Target, a GGDEF domain-containing protein from Alcanivorax: MSQELQRRRRAIATGLTPYMNEPLLLEAISLWQQTYAERPRFSLQGFVSELCQMFDLGERRHQIHMSLVQAMTLSEQELADDPLAGSEENPAREHPCSQAFEQIMRSLWEGIGARAASQLRLDMAAQLRSNQVGAETRLTMEYWLQAPERPLAPLTLAALRDQLNRTYVLLCERLGPVEADQQLKAAYQNALQTRIDPTALRQLL

Starting binder, a 115-residue nanobody (VHH): QLQLVESGGGLVQAGGSMRLSCAASDNIIIMNLGWHRQAPGKQRELVAKIESHSIYYADSVKGRFTISRDNTKNTVYLQMNSLKVEDTAVYYCAAKQILLEEYYWGQGTQVTVSS

Backbone model:
């Protein structure tokens, strides 16, 4: 992990600490890292808007935004410790089900061919706007689907199973149910031939 | 392991209606689901199934029975209308994971159709 990324994460943590407890802070930092860390700094307003909506902090929107702007100018000695420093050392072992989901999706997209895979990814992105899809899942999946060569950031098992089920329905709509079953089965079998934990693959089902 | 529990069986007059329910202990979306029945002295036979989101019925029940599912409640249903004495059987809920060779069966519920 780059020193620049760690410094920015510490700045985000410093600016948010007055407004949320540690569990919420960790959720906010994870959202920032997954969705906003690679964007230009002007996207800070988008991050603040989403935080305020997600955590019901709308009354404090201006204060939070100004706190974050100020934190970005602080010296190294003034920044809080990196709240995620330990978790990045072995992220694959911490989130085997997210890795398994990623692998079965890659195997599926490879099996159905580039054109069908691109259309399926557009369908997957469109369904994320459903009010039945949580904000964390939507943001994580939107970020990943834009550039699927990047690692999928962690999601809960429940969110992953929901996304797998939604993808299956979309696949049935595109290919018909017989071919969809065949392609998903092949993708699952191919994922088993990789280094993915087979227990994690089974948990998705 | 997936558990299936049937309910809704009992005694009904010919021409009547009955709905069977099958509660699953886990998510059923990526599963082939079905209802089978076994009359006394006969082999178990398929009644209806949802396979690859397509619905199939045995000829003997077409137009009278409807299989459906509620994925939010992990429940599958069999609506039985215009019941006949020959529909008398123990009805079993079945599920098969489409990605695995695992079959799950309920313990059955008795349906008795009297003339």
């Amino acid at each position: 992990m780059s020193q620049e990324l760690q410094r920015r994460r510490r700045a985000i943590a410093t600016g948010l600490t007055p407004y949320m407890n540690e569990p919420l802070l960790l959720e906010a930092i994870s959202l920032w890292q997954q969705t906003y860390a690679e964007r230009p700094r002007f996207s800070l307003q988008g991050f603040v808007s989403e935080l305020c909506q997600m955590f019901d902090l709308g009354e404090r929107r201006h204060q939070i935004h100004m706190s974050l702007v100020q934190a970005m100018t602080l010296s190294e000695q003034e920044l809080a410790d990196d709240p995620l420093a330990g978790s990045e050392e072995n992220p694959a072992r911490e989130h085997p089900c997210s890795q398994a989901f990623e692998q079965i999706m890659r195997s599926l997209w490879e099996g159905i061919g580039a054109r069908a895979a691109s259309q399926l990814r557009l369908d997957m992105a469109a369904q994320l706007r459903s009010n039945q899809v949580g904000a964390e899942t939507r943001l994580t999946m939107e970020y990943w689907l834009q550039a699927p060569e990047r690692p999928l950031a962690p999601l809960t098992l429940a969110a992953l199973r929901d996304q797998l089920n939604r993808t299956y329905v979309l696949l049935c709509e595109r290919l018909g149910p017989v071919e969809a079953d065949q392609q998903l089965k092949a993708a699952y079998q191919n994922a088993l031939q990789t280094r993915i934990d087979p227990t994690a693959l089974r948990q998705l089902l | 392991q997936l558990q299936l529990v049937e309910s809704g069986g009992g005694l009904v007059q010919a021409g009547g209606s009955m709905r069977l329910s099958c509660a699953a202990s886990d998510n059923i979306i990526i599963m082939n689901l079905g209802w089978h029945r076994q009359a006394p002295g006969k082999q178990r036979e398929l009644v209806a199934k949802i396979e690859s989101h397509s619905i199939y019925y045995a000829d003997s029940v077409k137009g009278r029975f409807t299989i459906s599912r509620d994925n939010t409640k992990n429940t599958v249903y069999l609506q039985m209308n215009s019941l006949k004495v020959e529909d008398t059987a123990v009805y079993y809920c079945a599920a098969k994971q489409i990605l695995l060779e695992e079959y799950y069966w309920g313990q059955g519920t008795q349906v008795t159709v009297s003339s």

The site is a mostly helical surface running from target R161 to L205. Target L164, Y168, L184, Y188 and L205 offer hydrophobic surface, and R161, D181, K185 and R202 supply charge. All three CDR loops of the binder reach this site. Residues are numbered sequentially along each chain, not by an antibody scheme. All structures and outcomes are computed rather than measured, and may be mistaken.

## Variant 1: E102Y

Binder E102, in CDR3, forms a salt bridge with target R202. What E102Y produces is weaker predicted binding. The variant cannot be placed reliably on the target, but a neutral tyrosine presumably forfeits the attraction to the arginine.

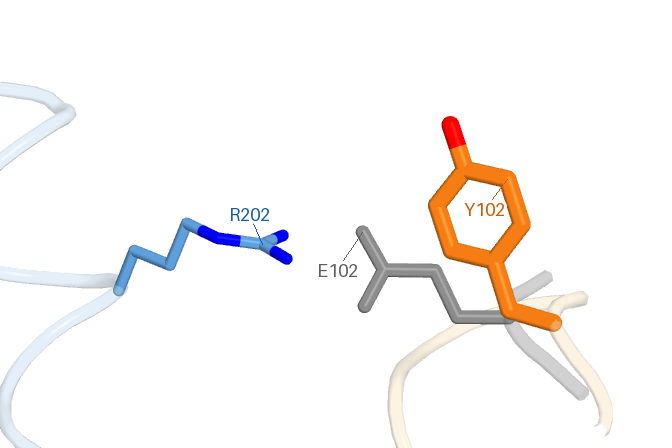
E102Y overlaid on the baseline pose, with the old side chain gray, the new one orange and target R202 blue. Here and below, any dashes link polar atoms that lie close in one sampled model; only those that persist from model to model count as bonds in the text.

## Variant 2: Q97M and L100M

In CDR3, binder Q97 rests against target L205 and hydrogen-bonds to its backbone, while binder L100 contacts target Y188 and L205. Should Q97M and L100M be adopted, the target is expected to be held more weakly. The new contacts are uncertain. Methionine lacks glutamine's hydrogen-bonding amide, although either change could be responsible.

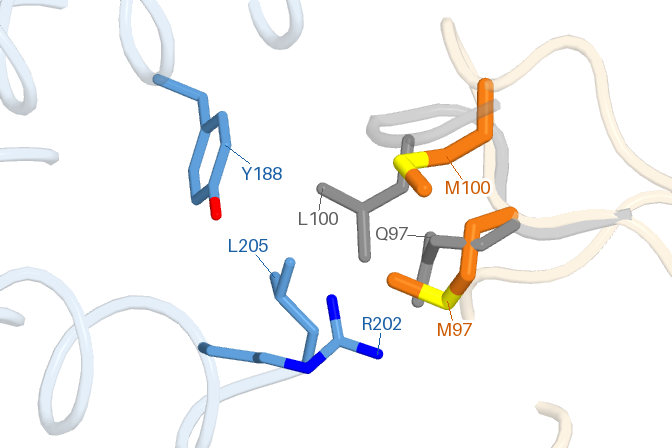
Q97M and L100M overlaid on the baseline pose, with target Y188, R202 and L205.

## Variant 3: I30N and E102R

The binder is altered by I30N, in CDR1, where isoleucine lies against target L164, N165, Y168 and L184, and by E102R, at the salt bridge to target R202. Its predicted grip is thereby greatly loosened. No dependable structure emerges. A polar amide on a hydrophobic patch and a positive charge beside an arginine are both plausible costs, and this variant does not separate them.

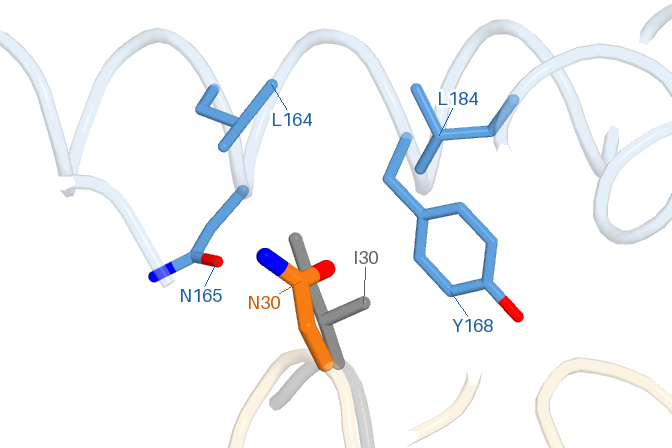
I30N overlaid on the baseline pose, with target L164, N165, Y168 and L184.

## Variant 4: E102M

E102M replaces the binder's partner for target R202 with a flexible, uncharged side chain. The computed verdict is that binding worsens. The bound arrangement is unresolved, but the shared result for methionine and tyrosine suggests that the negative charge matters here.

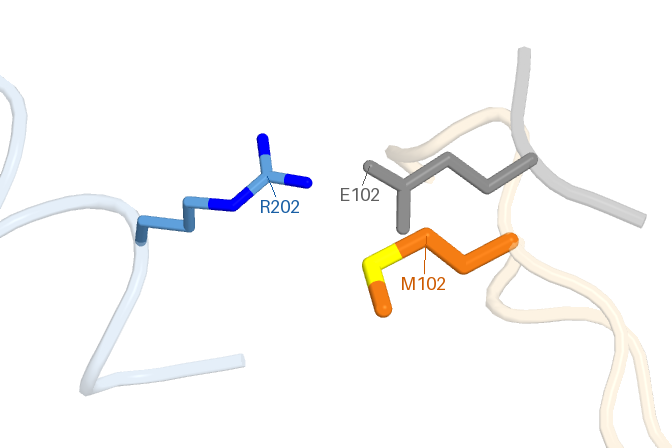
E102M beside target R202.

## Variant 5: L99F and E102A

Binder L99, in CDR3, sits among target L184, K185, Y188 and L205, and binder E102 pairs with target R202. The predicted affinity conferred by L99F with E102A trails that of the baseline. No contacts can be assigned with confidence. Losing the salt bridge could explain the decline, so the effect of phenylalanine remains open.

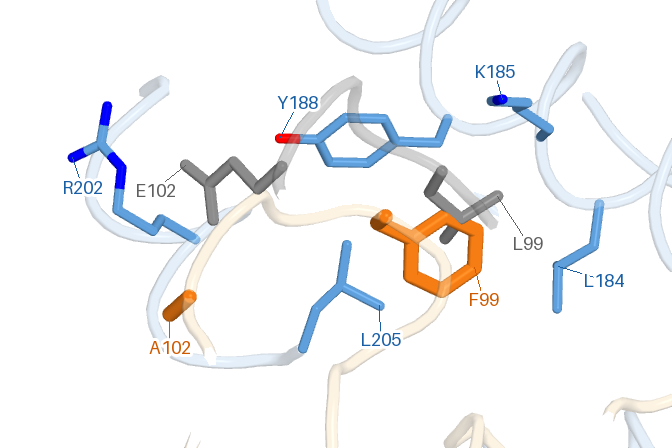
L99F and E102A with target L184, K185, Y188, R202 and L205.

## Variant 6: L99G

L99G removes the binder side chain that meets target L184, K185, Y188 and L205. Put simply, the change is predicted to make the binder stick far less tightly. Its placement is uncertain, but glycine probably leaves hydrophobic surface uncovered and may also make CDR3 more flexible.

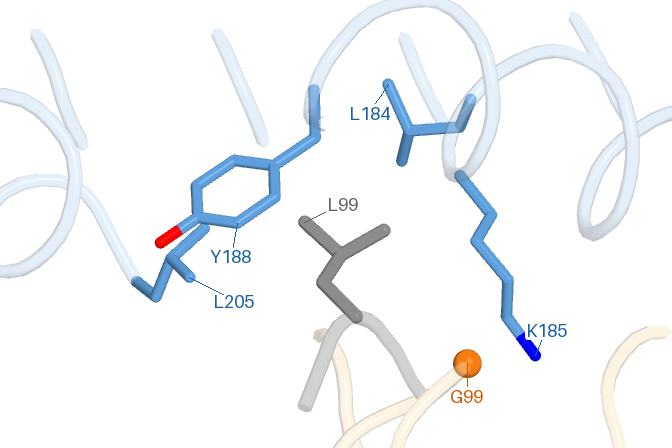
L99G overlaid on the baseline pose, with target L184, K185, Y188 and L205.

## Variant 7: Q97L

Q97L exchanges the binder glutamine that touches target L205 and bonds to its backbone. What this produces is weaker modelled binding. No reliable geometry is available. Leucine can pack but has no hydrogen-bonding side chain, which points to the amide as the useful feature.

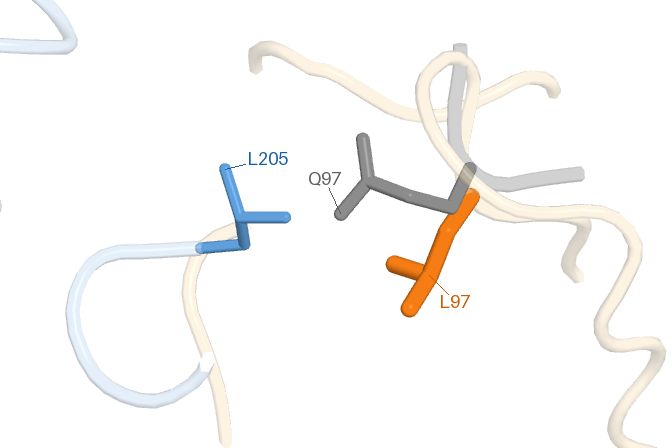
Q97L beside target L205.

## Variant 8: D26S and Y104F

Binder D26, in CDR1, forms a salt bridge with target R161, while binder Y104, in CDR3, only grazes target R202. Should D26S and Y104F be adopted, the target is expected to be held about equally tightly. Neither new residue keeps a consistent target contact. The bridge to R161 therefore seems dispensable, perhaps because water competes for it. The starting design remains the baseline.

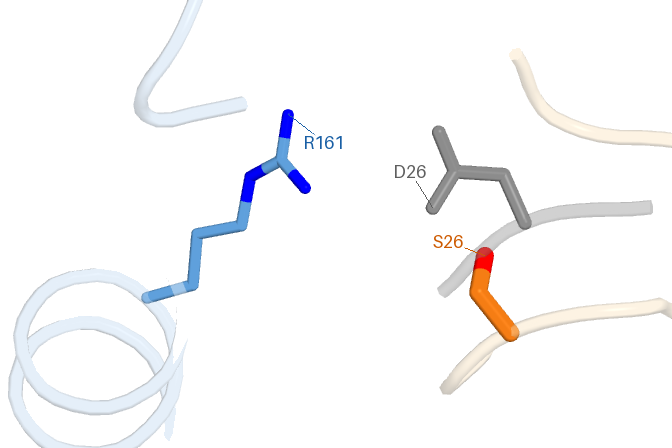
D26S beside target R161.

## Variant 9: H53G

The binder is altered by H53G, in CDR2, where histidine lightly brushes target C172 and P177. Its predicted grip is thereby tightened, and this variant becomes the baseline.

Binder G53 makes only marginal contact with target P177. Elsewhere, binder I29 gains packing against target Y168 and binder S52 against target V178, while binder I30 loses its contact with target N165. Removing the ring, or freeing the backbone, may let the neighbouring loops settle more favorably.

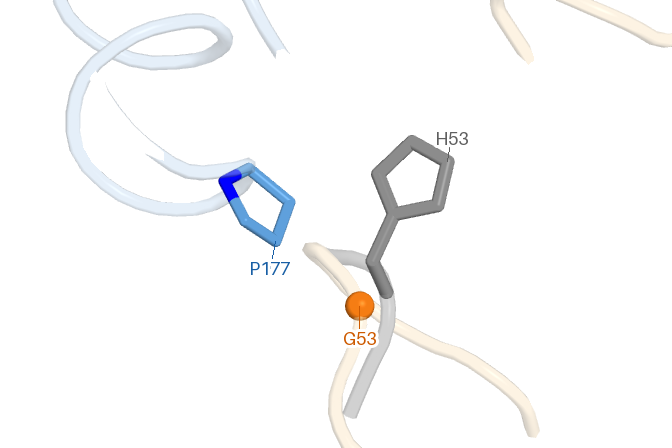
H53G near target P177, with the previous binder overlaid on the new pose.

## Variant 10: I30M and E101Y

Binder I30 now contacts target L164, Y168 and L184, and binder E101, in CDR3, scarcely reaches target K185. The predicted affinity conferred by I30M with E101Y exceeds that of the baseline, and both changes are carried forward.

Binder M30 meets the same residues as isoleucine did, and binder Y101 has no lasting target contact. Flexible methionine may fit the patch better, but the contacts do not explain the gain or assign it to either change.

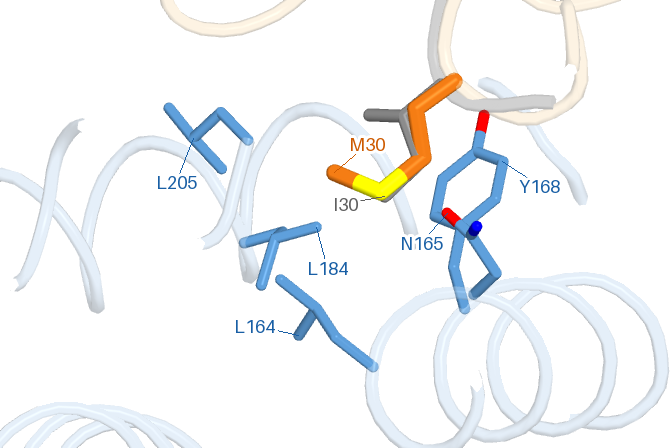
I30M with target L164, N165, Y168, L184 and L205.

## Variant 11: L99V and Y101E

L99V shortens the binder side chain lying among target L184, K185, Y188 and L205, and Y101E returns glutamate in place of the unengaged tyrosine. Put simply, the pair is predicted to make the binder stick more tightly. Both changes enter the baseline.

Binder V99 keeps target L184, Y188 and L205 but gives up K185, which now forms a salt bridge with binder E101. Binder Q97 regains its hydrogen bond to the backbone of target L205 and stops packing against that residue. Valine may leave room for the lysine to pair while preserving hydrophobic cover that glycine could not, though neither change is tested alone.

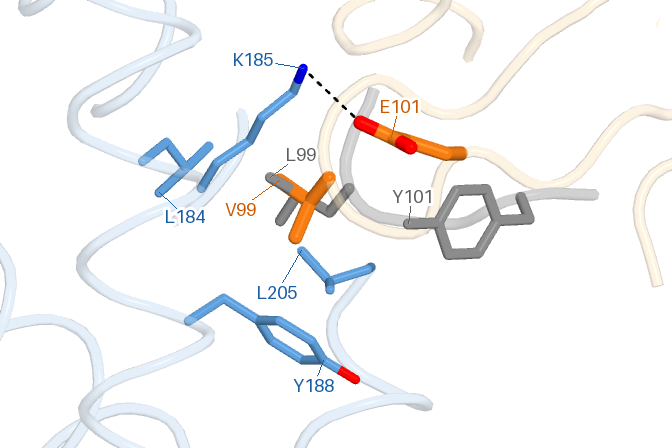
L99V and Y101E with target L184, K185, Y188 and L205.

## Variant 12: S52W

Binder S52, in CDR2, touches target V178 and hydrogen-bonds to target D181. What S52W produces is weaker computed binding. The tryptophan lies against target V169, C172 and P177 instead. That new packing apparently fails to repay the loss of a small, well-placed hydroxyl, and the baseline keeps serine.

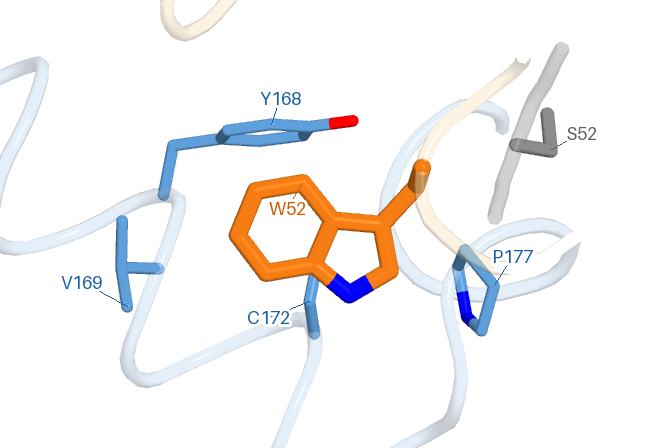
S52W with target Y168, V169, C172 and P177, the previous binder overlaid on the new pose.

## Variant 13: I98L and L100M

In CDR3, binder I98 contacts target Y168 and D181, and binder L100 contacts target Y188, R202 and L205. Should I98L and L100M be adopted, the target is expected to be held more weakly. All these contacts persist, and binder L98 adds target K185, so the contacts leave the decline unexplained. Side-chain shape at either position may matter.

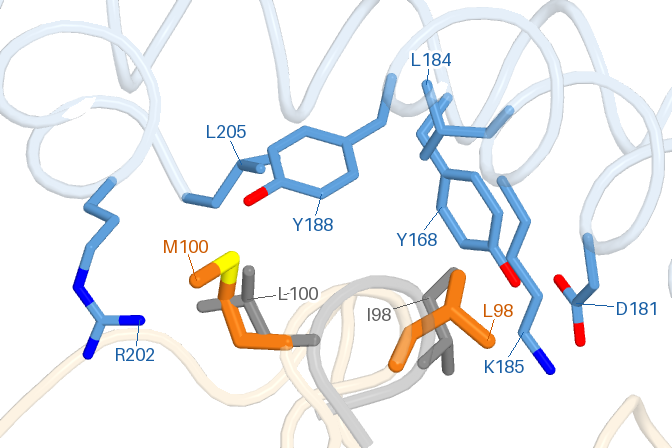
I98L and L100M with target Y168, D181, L184, K185, Y188, R202 and L205.

## Variant 14: I29D and M30Y

The binder is altered in CDR1 by I29D, where isoleucine meets target N165 and Y168, and by M30Y, where methionine meets target L164 and Y168. Its predicted grip is thereby greatly loosened.

Binder D29 touches and hydrogen-bonds to target N165 but loses target Y168. Binder Y30 contacts target L164, N165, Y168, L184 and L205, with hydrogen bonds to the N165 side chain and the backbone of L164 and N165. Stripping water from a carboxylate or hydroxyl, or accommodating a rigid ring, may cost more than these added contacts return.

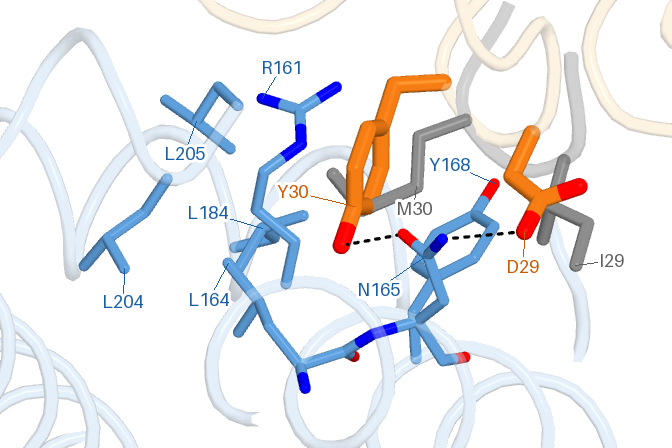
I29D and M30Y with target R161, L164, N165, Y168, L184, L204 and L205.

## Variant 15: N27T

Binder N27, in CDR1, hydrogen-bonds to target N165 in the starting design but only skims it in the baseline. The computed verdict on N27T is that binding stays about steady. Threonine's contact is just as slight, suggesting that this position now contributes little. The change is not kept.

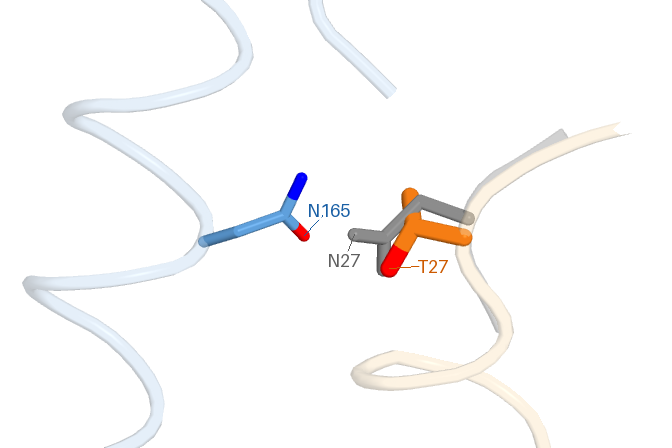
N27T beside target N165.

## Final design and target preferences

Variant 11 ranks best overall. It carries H53G, I30M and L99V, has a confidently modelled interface, and is predicted to bind far better than the starting design.

Final sequence: QLQLVESGGGLVQAGGSMRLSCAASDNIIMMNLGWHRQAPGKQRELVAKIESGSIYYADSVKGRFTISRDNTKNTVYLQMNSLKVEDTAVYYCAAKQIVLEEYYWGQGTQVTVSS

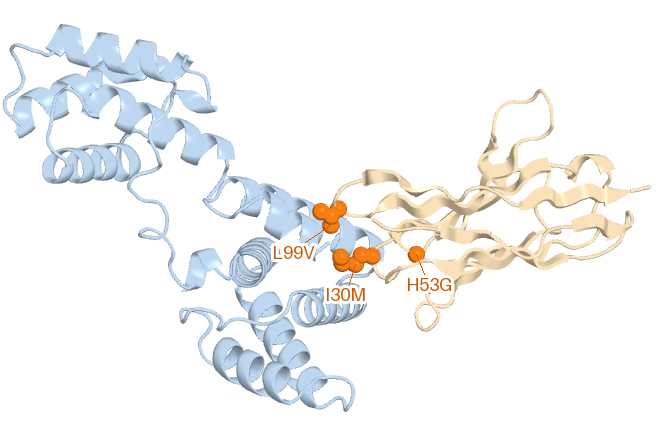
The final complex, with the target pale blue, the binder pale orange and side chains that differ from the start as orange spheres.

The predictions favor medium-sized hydrophobic side chains at the core of the interface. Binder I29, M30 and I98 together cover target Y168 and its surroundings, while binder V99 and L100 cover the region of target L184, Y188 and L205.

Around this core, they favor acidic residues at binder positions 101 and 102, facing target K185 and R202, with the clearer evidence at 102. They also favor binder Q97 for the backbone of target L205, binder S52 for target D181, and glycine over histidine at binder position 53. Binder positions 26, 27 and 104 appear tolerant of the changes tried.

In the binder, the predictions argue against removing the charge at 102, the amide at 97 or the side chain at 99, and against a bulky ring at 52. On the evidence of paired changes, they also disfavor polar groups at 29 and 30, even where these add contacts.